The starting design was an antibody Fv modelled against a HicB-like antitoxin domain-containing protein. It lay across a strand and a neighbouring helix of the target.

Target sequence: MRKVIQFSIYKGDLYYVAEGINIPVVTQGKTLDELINNLKEALQLFLEDEDLSKYDIQTNPAIIANIELNNLIYA

Starting design: VH: QVQLVQSGAEVKKPGSSVKVSCKASGGSFYIHDVHWVRQAPGQGLEWIGRINPYSGNTNYNQKFKGRATITADKSTSTAYMELSSLRSEDTAVYYCARLRPIRTEGSHYWGQGTLVTVSS VL: QIQLTQSPSSLSASVGDRVTITCSASSLVVLFYWYQQKPGKAPKAWIYYTSNLASGVPSRFSGSGSGTDYTLTISSLQPEDFATYYCQQQSFFRATFGGGTKVEIK

Predicted starting complex, target first:
Amino acid sequence: MRKVIQFSIYKGDLYYVAEGINIPVVTQGKTLDELINNLKEALQLFLEDEDLSKYDIQTNPAIIANIELNNLIYA
Amino acid sequence: QVQLVQSGAEVKKPGSSVKVSCKASGGSFYIHDVHWVRQAPGQGLEWIGRINPYSGNTNYNQKFKGRATITADKSTSTAYMELSSLRSEDTAVYYCARLRPIRTEGSHYWGQGTLVTVSS
Amino acid sequence: QIQLTQSPSSLSASVGDRVTITCSASSLVVLFYWYQQKPGKAPKAWIYYTSNLASGVPSRFSGSGSGTDYTLTISSLQPEDFATYYCQQQSFFRATFGGGTKVEIK
Repeated sequence: MRKVIQFSIYKGDLYYVAEGINIPVVTQGKTLDELINNLKEALQLFLEDEDLSKYDIQTNPAIIANIELNNLIYA
Repeated sequence: QVQLVQSGAEVKKPGSSVKVSCKASGGSFYIHDVHWVRQAPGQGLEWIGRINPYSGNTNYNQKFKGRATITADKSTSTAYMELSSLRSEDTAVYYCARLRPIRTEGSHYWGQGTLVTVSS
Repeated sequence: QIQLTQSPSSLSASVGDRVTITCSASSLVVLFYWYQQKPGKAPKAWIYYTSNLASGVPSRFSGSGSGTDYTLTISSLQPEDFATYYCQQQSFFRATFGGGTKVEIK
């Protein structure tokens, strides 16, 4: 089964980080909105120079982001 | 093989401006996210700024306080860095570089450097 | 905005010595690199993403670290290794460099 583009999103001490799970793209943002904008730029720059089949990713792939939620209250 | 080729050395007087070019060549490569870095004689590397030639987005080191202007022309695969109000401490080798925000080796290229000398 | 403090600024060592260079960031960084520069030449990517050797880099080089503290090590210094080494980080499409470490052979 061909894979879609996947990112892991988490917050560090000062900013959010997006790291590609199946591609080598990394970016940051001070807010989630800024992160998504920076991710779009970084991904577009990457895609113009890369063949996605090298990463076993389908044509016109969906993009899935896994967001780590913090500060949940566990009973 | 991709190369970043920069314009030649320049000698400038204080208060003038310089515009350094950086042309991407080799294969079917065209200009990408371009960074400018300088190195004064006997000193370390100092980041000036960058441009995304597709969006036009730029980021600058605050130290240059609007003196640096980075532009790109996709049709010629060429980036430019203009530094105005030159001072003697701006004497340096100016590099263009492709510094991608990725965790693999690929696509980190540096130009050969352009010596800019500012003397009165 | 993120500052990199590199140490030492210079060192002198003999062929065969183990050499360690450190780089400390003012805040957490994710993309971290080392460059080698010889006189009159542009810097070369040497170690990418903390610990991965660039193509052609000898296995006597290694990188480690996380968060704010990073290290480049040369296990057995060779004559061709004297150069200046720079750490570099990239965040928000911005780059910053450490001050460099000049490695000289006695």

All structures and outcomes here came from a structure prediction model, not from measurement, and real binding may differ. Binder residues carry H: or L: for the heavy or light chain and are numbered sequentially along each chain, while target residues have no prefix.

CDR-H3 ran beside the target's backbone, with main-chain hydrogen bonds from H:Pro101 to Val26 and from H:Arg103 to Pro24. On the acidic helix, H:Arg50, H:Asn52 and H:Asn57 surrounded Glu41, while H:Arg98 and H:Arg100 formed salt bridges with Asp49. The light chain covered Tyr15, Val17 and Val26 and reached the helix through L:Phe93. This design was the initial reference, meaning the best design so far, on which each variant was built and against which it was judged.

Changing H:Asp33 to Phe, in CDR-H1, gave about as good a predicted binder as the reference, and the change was not kept. The aspartate had rested against Leu45, and the ring did the same, while L:Ile2 picked up a contact with Tyr15. A hydrophobic partner might seem to suit leucine better, but it brought no net benefit here.

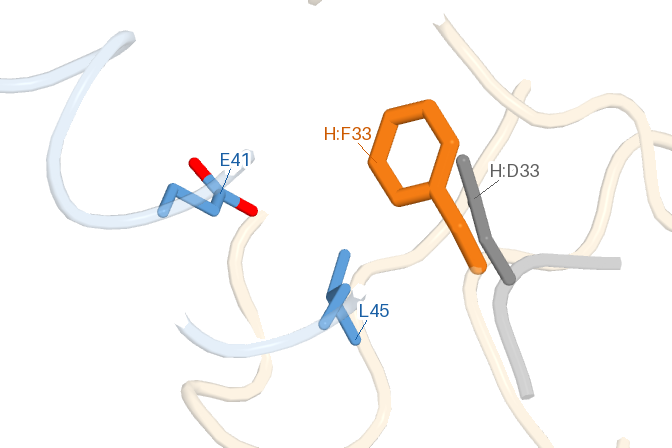
H:Asp33 to Phe beside Glu41 and Leu45, with the old side chain in gray, the new one in orange and target residues in blue. Only one of the repeated predictions is pictured each time, with dashes for its possible hydrogen bonds; a bond that most other predictions lack is treated as absent in the text.

The next design combined L:Leu28 to His with L:Leu31 to Asp and was a poorer predicted binder. In the reference, the backbone of L:Leu28 hydrogen-bonded to Tyr15, and L:Leu31 lay against Val26. The variant could not be placed reliably, so its contacts were unknown. Putting a carboxylate against valine may have been costly, although the effects of the two changes could not be separated.

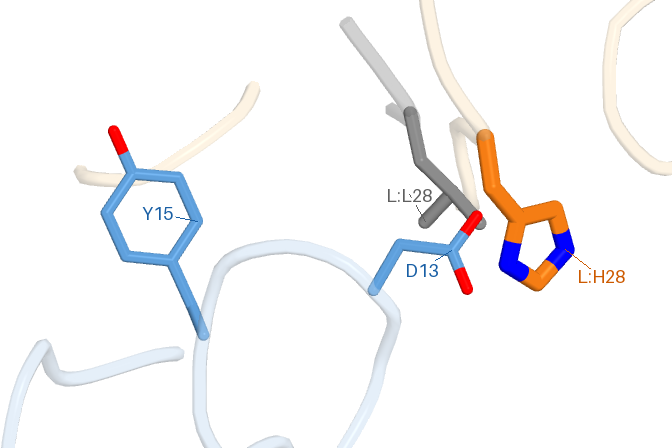
L:Leu28 to His, shown with Asp13 and Tyr15.

With H:Asn57 changed to Val, in CDR-H2, the Fv became a poorer predicted binder. The asparagine had touched Glu41 and formed a hydrogen bond with it. Valine is similar in size but has no side-chain donor, so loss of that bond was a plausible cause, though the new binding position was uncertain.

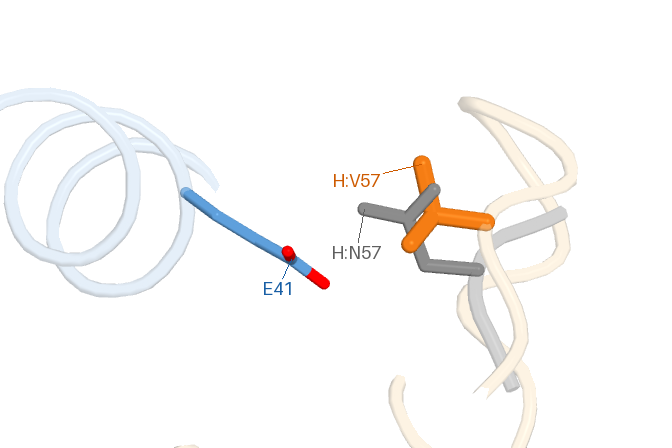
H:Asn57 to Val, next to Glu41.

Together, H:His32 to Arg and L:Phe92 to Gly produced a poorer predicted binder. The histidine had lain against Glu48 and Asp49. The phenylalanine had covered Tyr15, Gln28, Gly29 and Lys30, with its backbone bonded to Gln28. No dependable arrangement emerged to show whether the longer arginine, the missing ring or their combination was responsible.

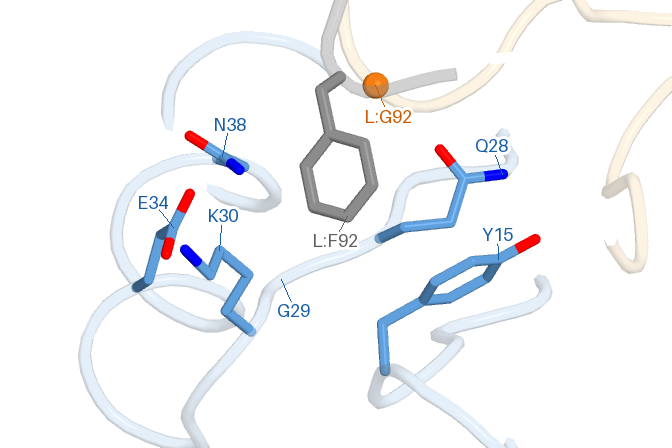
L:Phe92 to Gly near Tyr15, Gln28, Gly29 and Lys30, with the variant overlaid on the reference pose.

A design carrying H:Arg103 to Asn and L:Ser91 to Gln ranked as a poorer predicted binder. Besides its contacts with Pro24, the arginine had donated hydrogen bonds to the backbone of Gly20 and Ile23, whereas the serine only grazed Gln28. Asparagine was probably too short to reach the same backbone groups. However, the complex was not modelled with confidence, and the larger glutamine could also have contributed.

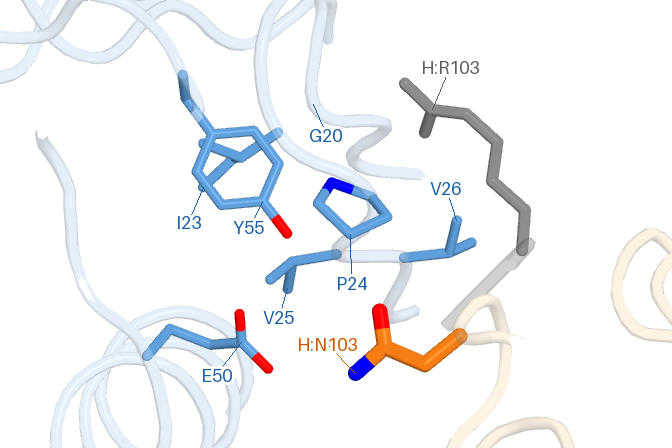
H:Arg103 to Asn, superimposed on the reference pose, with Gly20, Ile23, Pro24 and nearby target residues.

H:Ile102 to Leu made neither a better nor a poorer predicted binder, so isoleucine stayed. Isoleucine had contacted Pro24 and Val25, while leucine contacted Val25 and Phe46. Elsewhere, H:Asn52 lost touch with Leu45. Moving the branch of the side chain appeared to trade one hydrophobic contact for another of similar value.

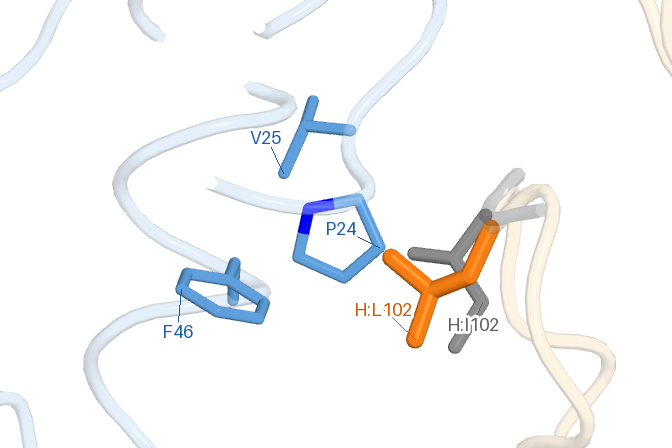
H:Ile102 to Leu among Pro24, Val25 and Phe46.

The change H:Asp33 to Ser yielded a poorer predicted binder. Aspartate had touched Leu45, but the serine variant had no reliable placement. Since phenylalanine had been tolerated, this position may have depended less on charge than on a side chain large enough to reach the helix.

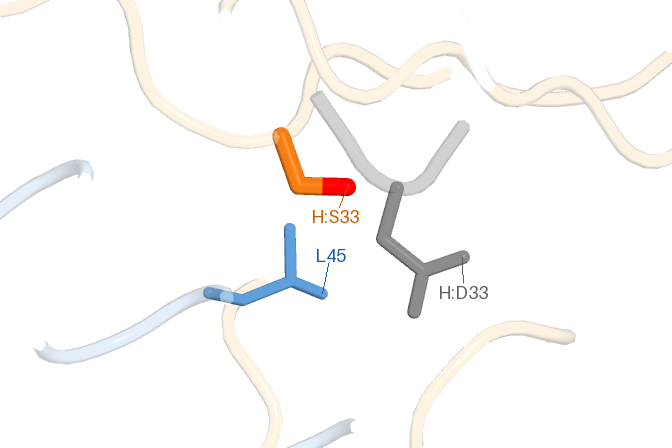
H:Asp33 to Ser, shown with Leu45.

When L:Leu31 was changed to Phe, the result was a poorer predicted binder. Leucine had offered an aliphatic surface to Val26, and where the ring would settle remained unclear. Both residues are hydrophobic, which suggested that size and shape mattered here and that a rigid aromatic group fitted less well.

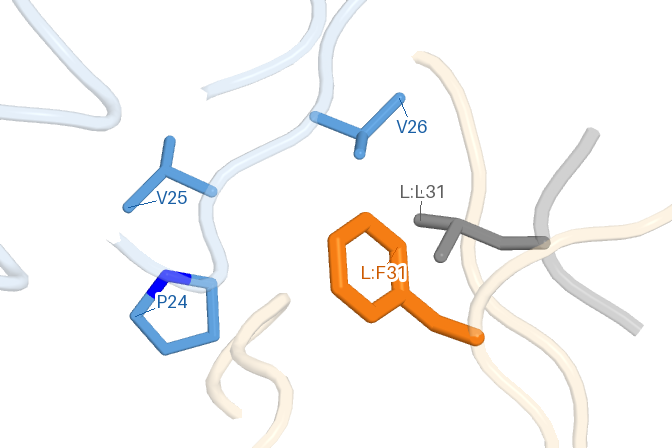
L:Leu31 to Phe beside Pro24, Val25 and Val26.

In CDR-L3, pairing L:Phe92 to Ser with L:Phe93 to Asn gave a poorer predicted binder. The first ring had covered the patch around Tyr15 and Gln28, and the second had leaned on Asn38, Glu41 and Ala42 in the helix. Smaller polar residues would probably cover less of this surface, but the modelled complex was too uncertain to assign the loss to either change.

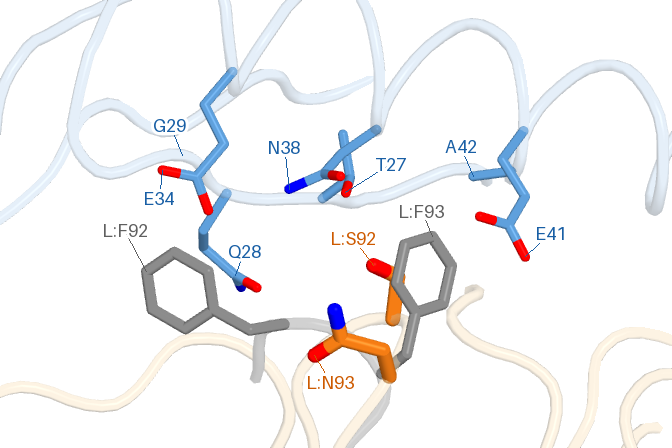
L:Phe92 to Ser and L:Phe93 to Asn, overlaid on the reference pose near Gln28, Asn38, Glu41 and Ala42.

H:Asn57 to Pro left the Fv a poorer predicted binder. Like valine, proline cannot replace the amide's hydrogen bond to Glu41, and it also constrains the backbone. Its contacts could not be established, but the two substitutions together pointed to a need for a hydrogen-bond donor here.

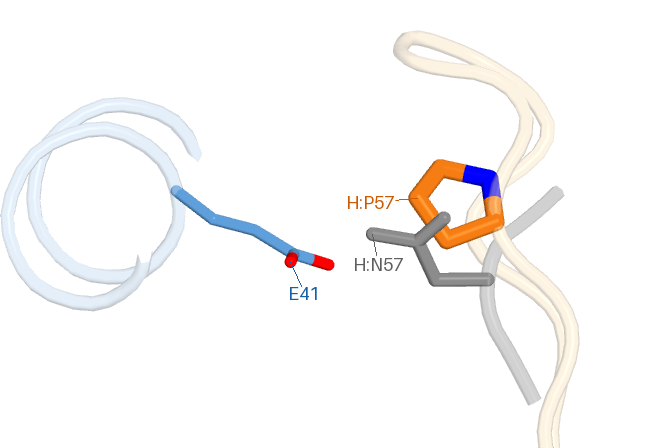
H:Asn57 to Pro, next to Glu41.

Combining H:Ile31 to Lys with H:Pro101 to Gln produced a far better predicted binder, which became the reference. The isoleucine had made no steady contact, whereas lysine lay against Glu48, bringing positive charge to the acidic end of the helix. Glutamine kept the main-chain hydrogen bond to Val26 and added a side-chain bond to that residue's backbone, which proline cannot make. Either change, or both, could have accounted for the gain.

The surrounding interface also shifted. L:Ile2 met Tyr15 and L:Ser91 settled against Gln28, while H:His32 lost its contact with Glu48. H:Asp33 came close to the like-charged Glu41, a potentially unfavorable pairing within an improved design.

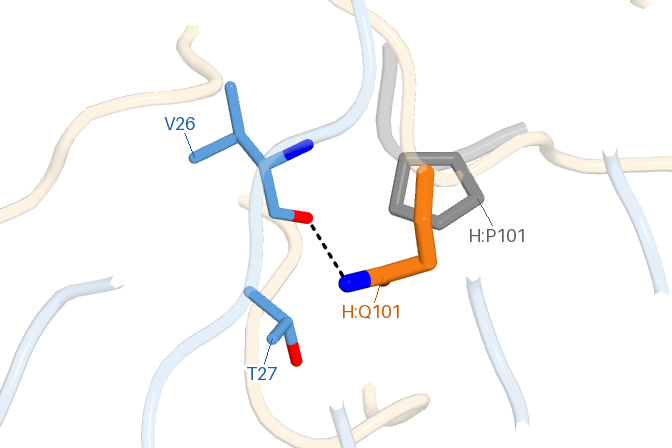
H:Pro101 to Gln, shown with Val26 and Thr27.

On this background, L:Phe92 to Gly alone gave a better predicted binder and was carried forward. The ring had rested on Tyr15, Gln28 and Gly29, while glycine only brushed Thr27, Gln28 and Asn38. The new contacts appeared in CDR-H3: H:Gln101 exchanged its side-chain bond to the Val26 backbone for one to Thr27, H:Ile102 reached Phe46, and H:Arg103 met Val26. H:Asn52 lost contact with Leu45.

Removing the ring may have let CDR-H3 seat more closely. Both earlier designs lacking this ring had fared worse, but each carried another change and lacked H:Lys31 and H:Gln101, so the value of a small residue here seemed to depend on context.

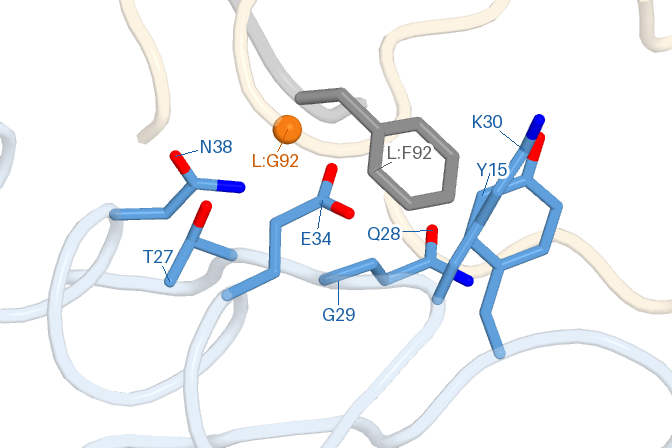
L:Phe92 to Gly with Tyr15, Thr27, Gln28, Asn38 and neighbouring target residues.

Changing L:Gln90 to Leu made a better predicted binder, and this design took over as the reference. Both side chains made only marginal contact with Gln28, so direct contacts did not explain the result. Elsewhere, H:Asn52 regained Leu45 and L:Ser27 met Tyr15, while H:Arg100 lost its salt bridge with Glu50. An indirect effect on loop shape was possible.

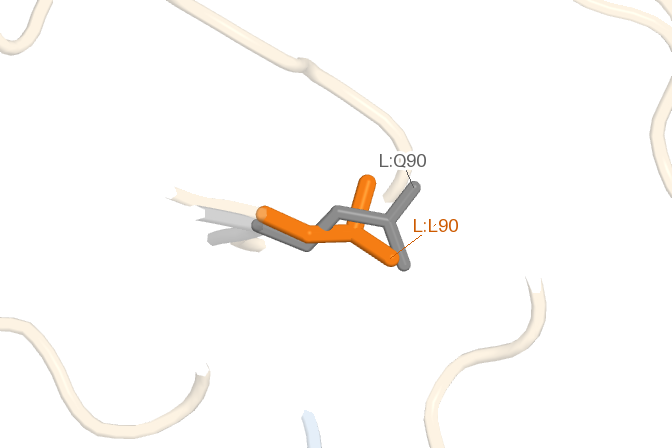
L:Gln90 to Leu, with no target residue close enough to be drawn.

With H:His32 changed to Tyr, the design was a comparable predicted binder, and histidine was retained. Each ring only skimmed Leu45 and Asp49, suggesting that the position now lay too far from the target for the larger ring to matter.

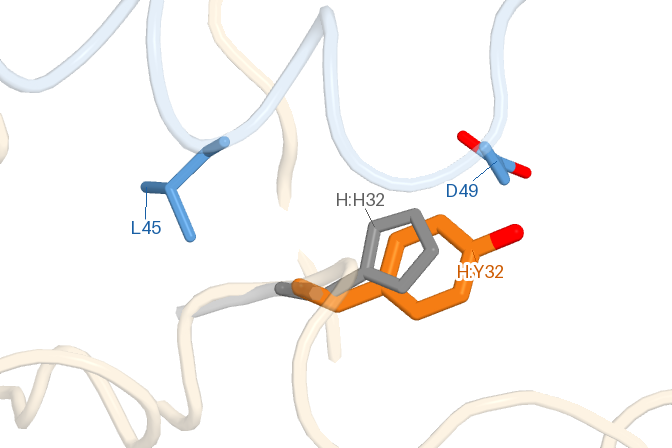
H:His32 to Tyr near Leu45 and Asp49.

H:Ser55 to Tyr together with L:Ser91 to Asp resulted in a poorer predicted binder, leaving the reference unchanged. H:Ser55 had scarcely reached Glu41, whereas tyrosine lay against Gln44. In the light chain, serine's contact with Gln28 gave way to aspartate's contact with Tyr15. H:Asn52 also lost Leu45. Partly burying a carboxylate may have been costly, but neither change was tested alone.

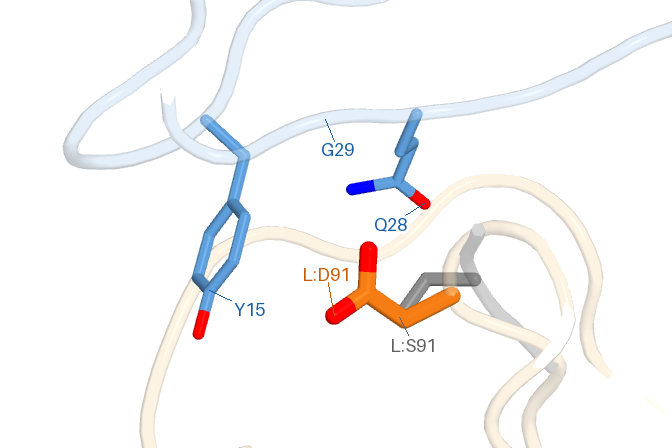
L:Ser91 to Asp beside Tyr15, Gln28 and Gly29.

The best design overall carried H:Ile31 to Lys, H:Pro101 to Gln, L:Gln90 to Leu and L:Phe92 to Gly. It was a far better predicted binder than the starting design, and its interface was modelled with confidence.

Final design: VH: QVQLVQSGAEVKKPGSSVKVSCKASGGSFYKHDVHWVRQAPGQGLEWIGRINPYSGNTNYNQKFKGRATITADKSTSTAYMELSSLRSEDTAVYYCARLRQIRTEGSHYWGQGTLVTVSS VL: QIQLTQSPSSLSASVGDRVTITCSASSLVVLFYWYQQKPGKAPKAWIYYTSNLASGVPSRFSGSGSGTDYTLTISSLQPEDFATYYCQQLSGFRATFGGGTKVEIK

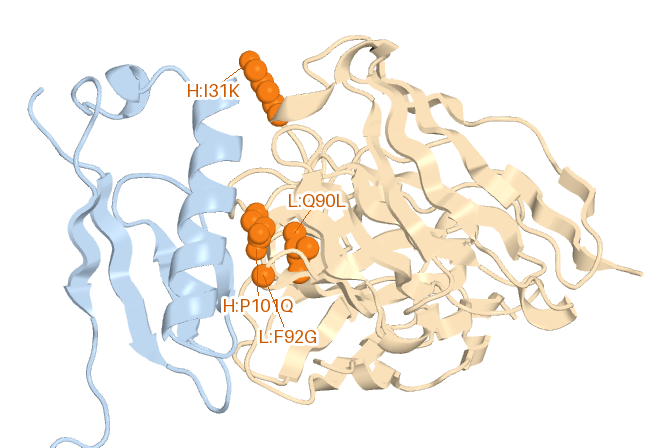
The whole final complex, with the target in pale blue, the binder in pale orange and side chains that differ from the start as orange spheres.

Along the target's acidic helix, the predictions favored positive charges and hydrogen-bond donors. In the final complex, H:Lys31 and H:Arg100 formed salt bridges with Asp49, while H:Arg50, H:Asn52 and H:Asn57 held Glu41. Along the strand and its preceding loop, they favored main-chain pairing supported by long polar side chains, with H:Gln101 bonding to Thr27 and H:Arg103 reaching the backbone of Gly20 and Ile23.

The favored hydrophobic contacts came from isoleucine or leucine at H:102, leucine at L:31 against Val26, and L:Phe93 against the helix, although that ring was never changed alone. Once H:Lys31 and H:Gln101 were present, the predictions also preferred glycine at L:92 and then leucine at L:90, apparently for indirect reasons. They disfavored removing the donor at H:57, shrinking H:33 to serine and enlarging L:31 to phenylalanine. With less certainty, because these changes came in pairs, they also argued against shortening H:Arg103, making L:93 small and polar, or placing aspartate at L:31 or L:91.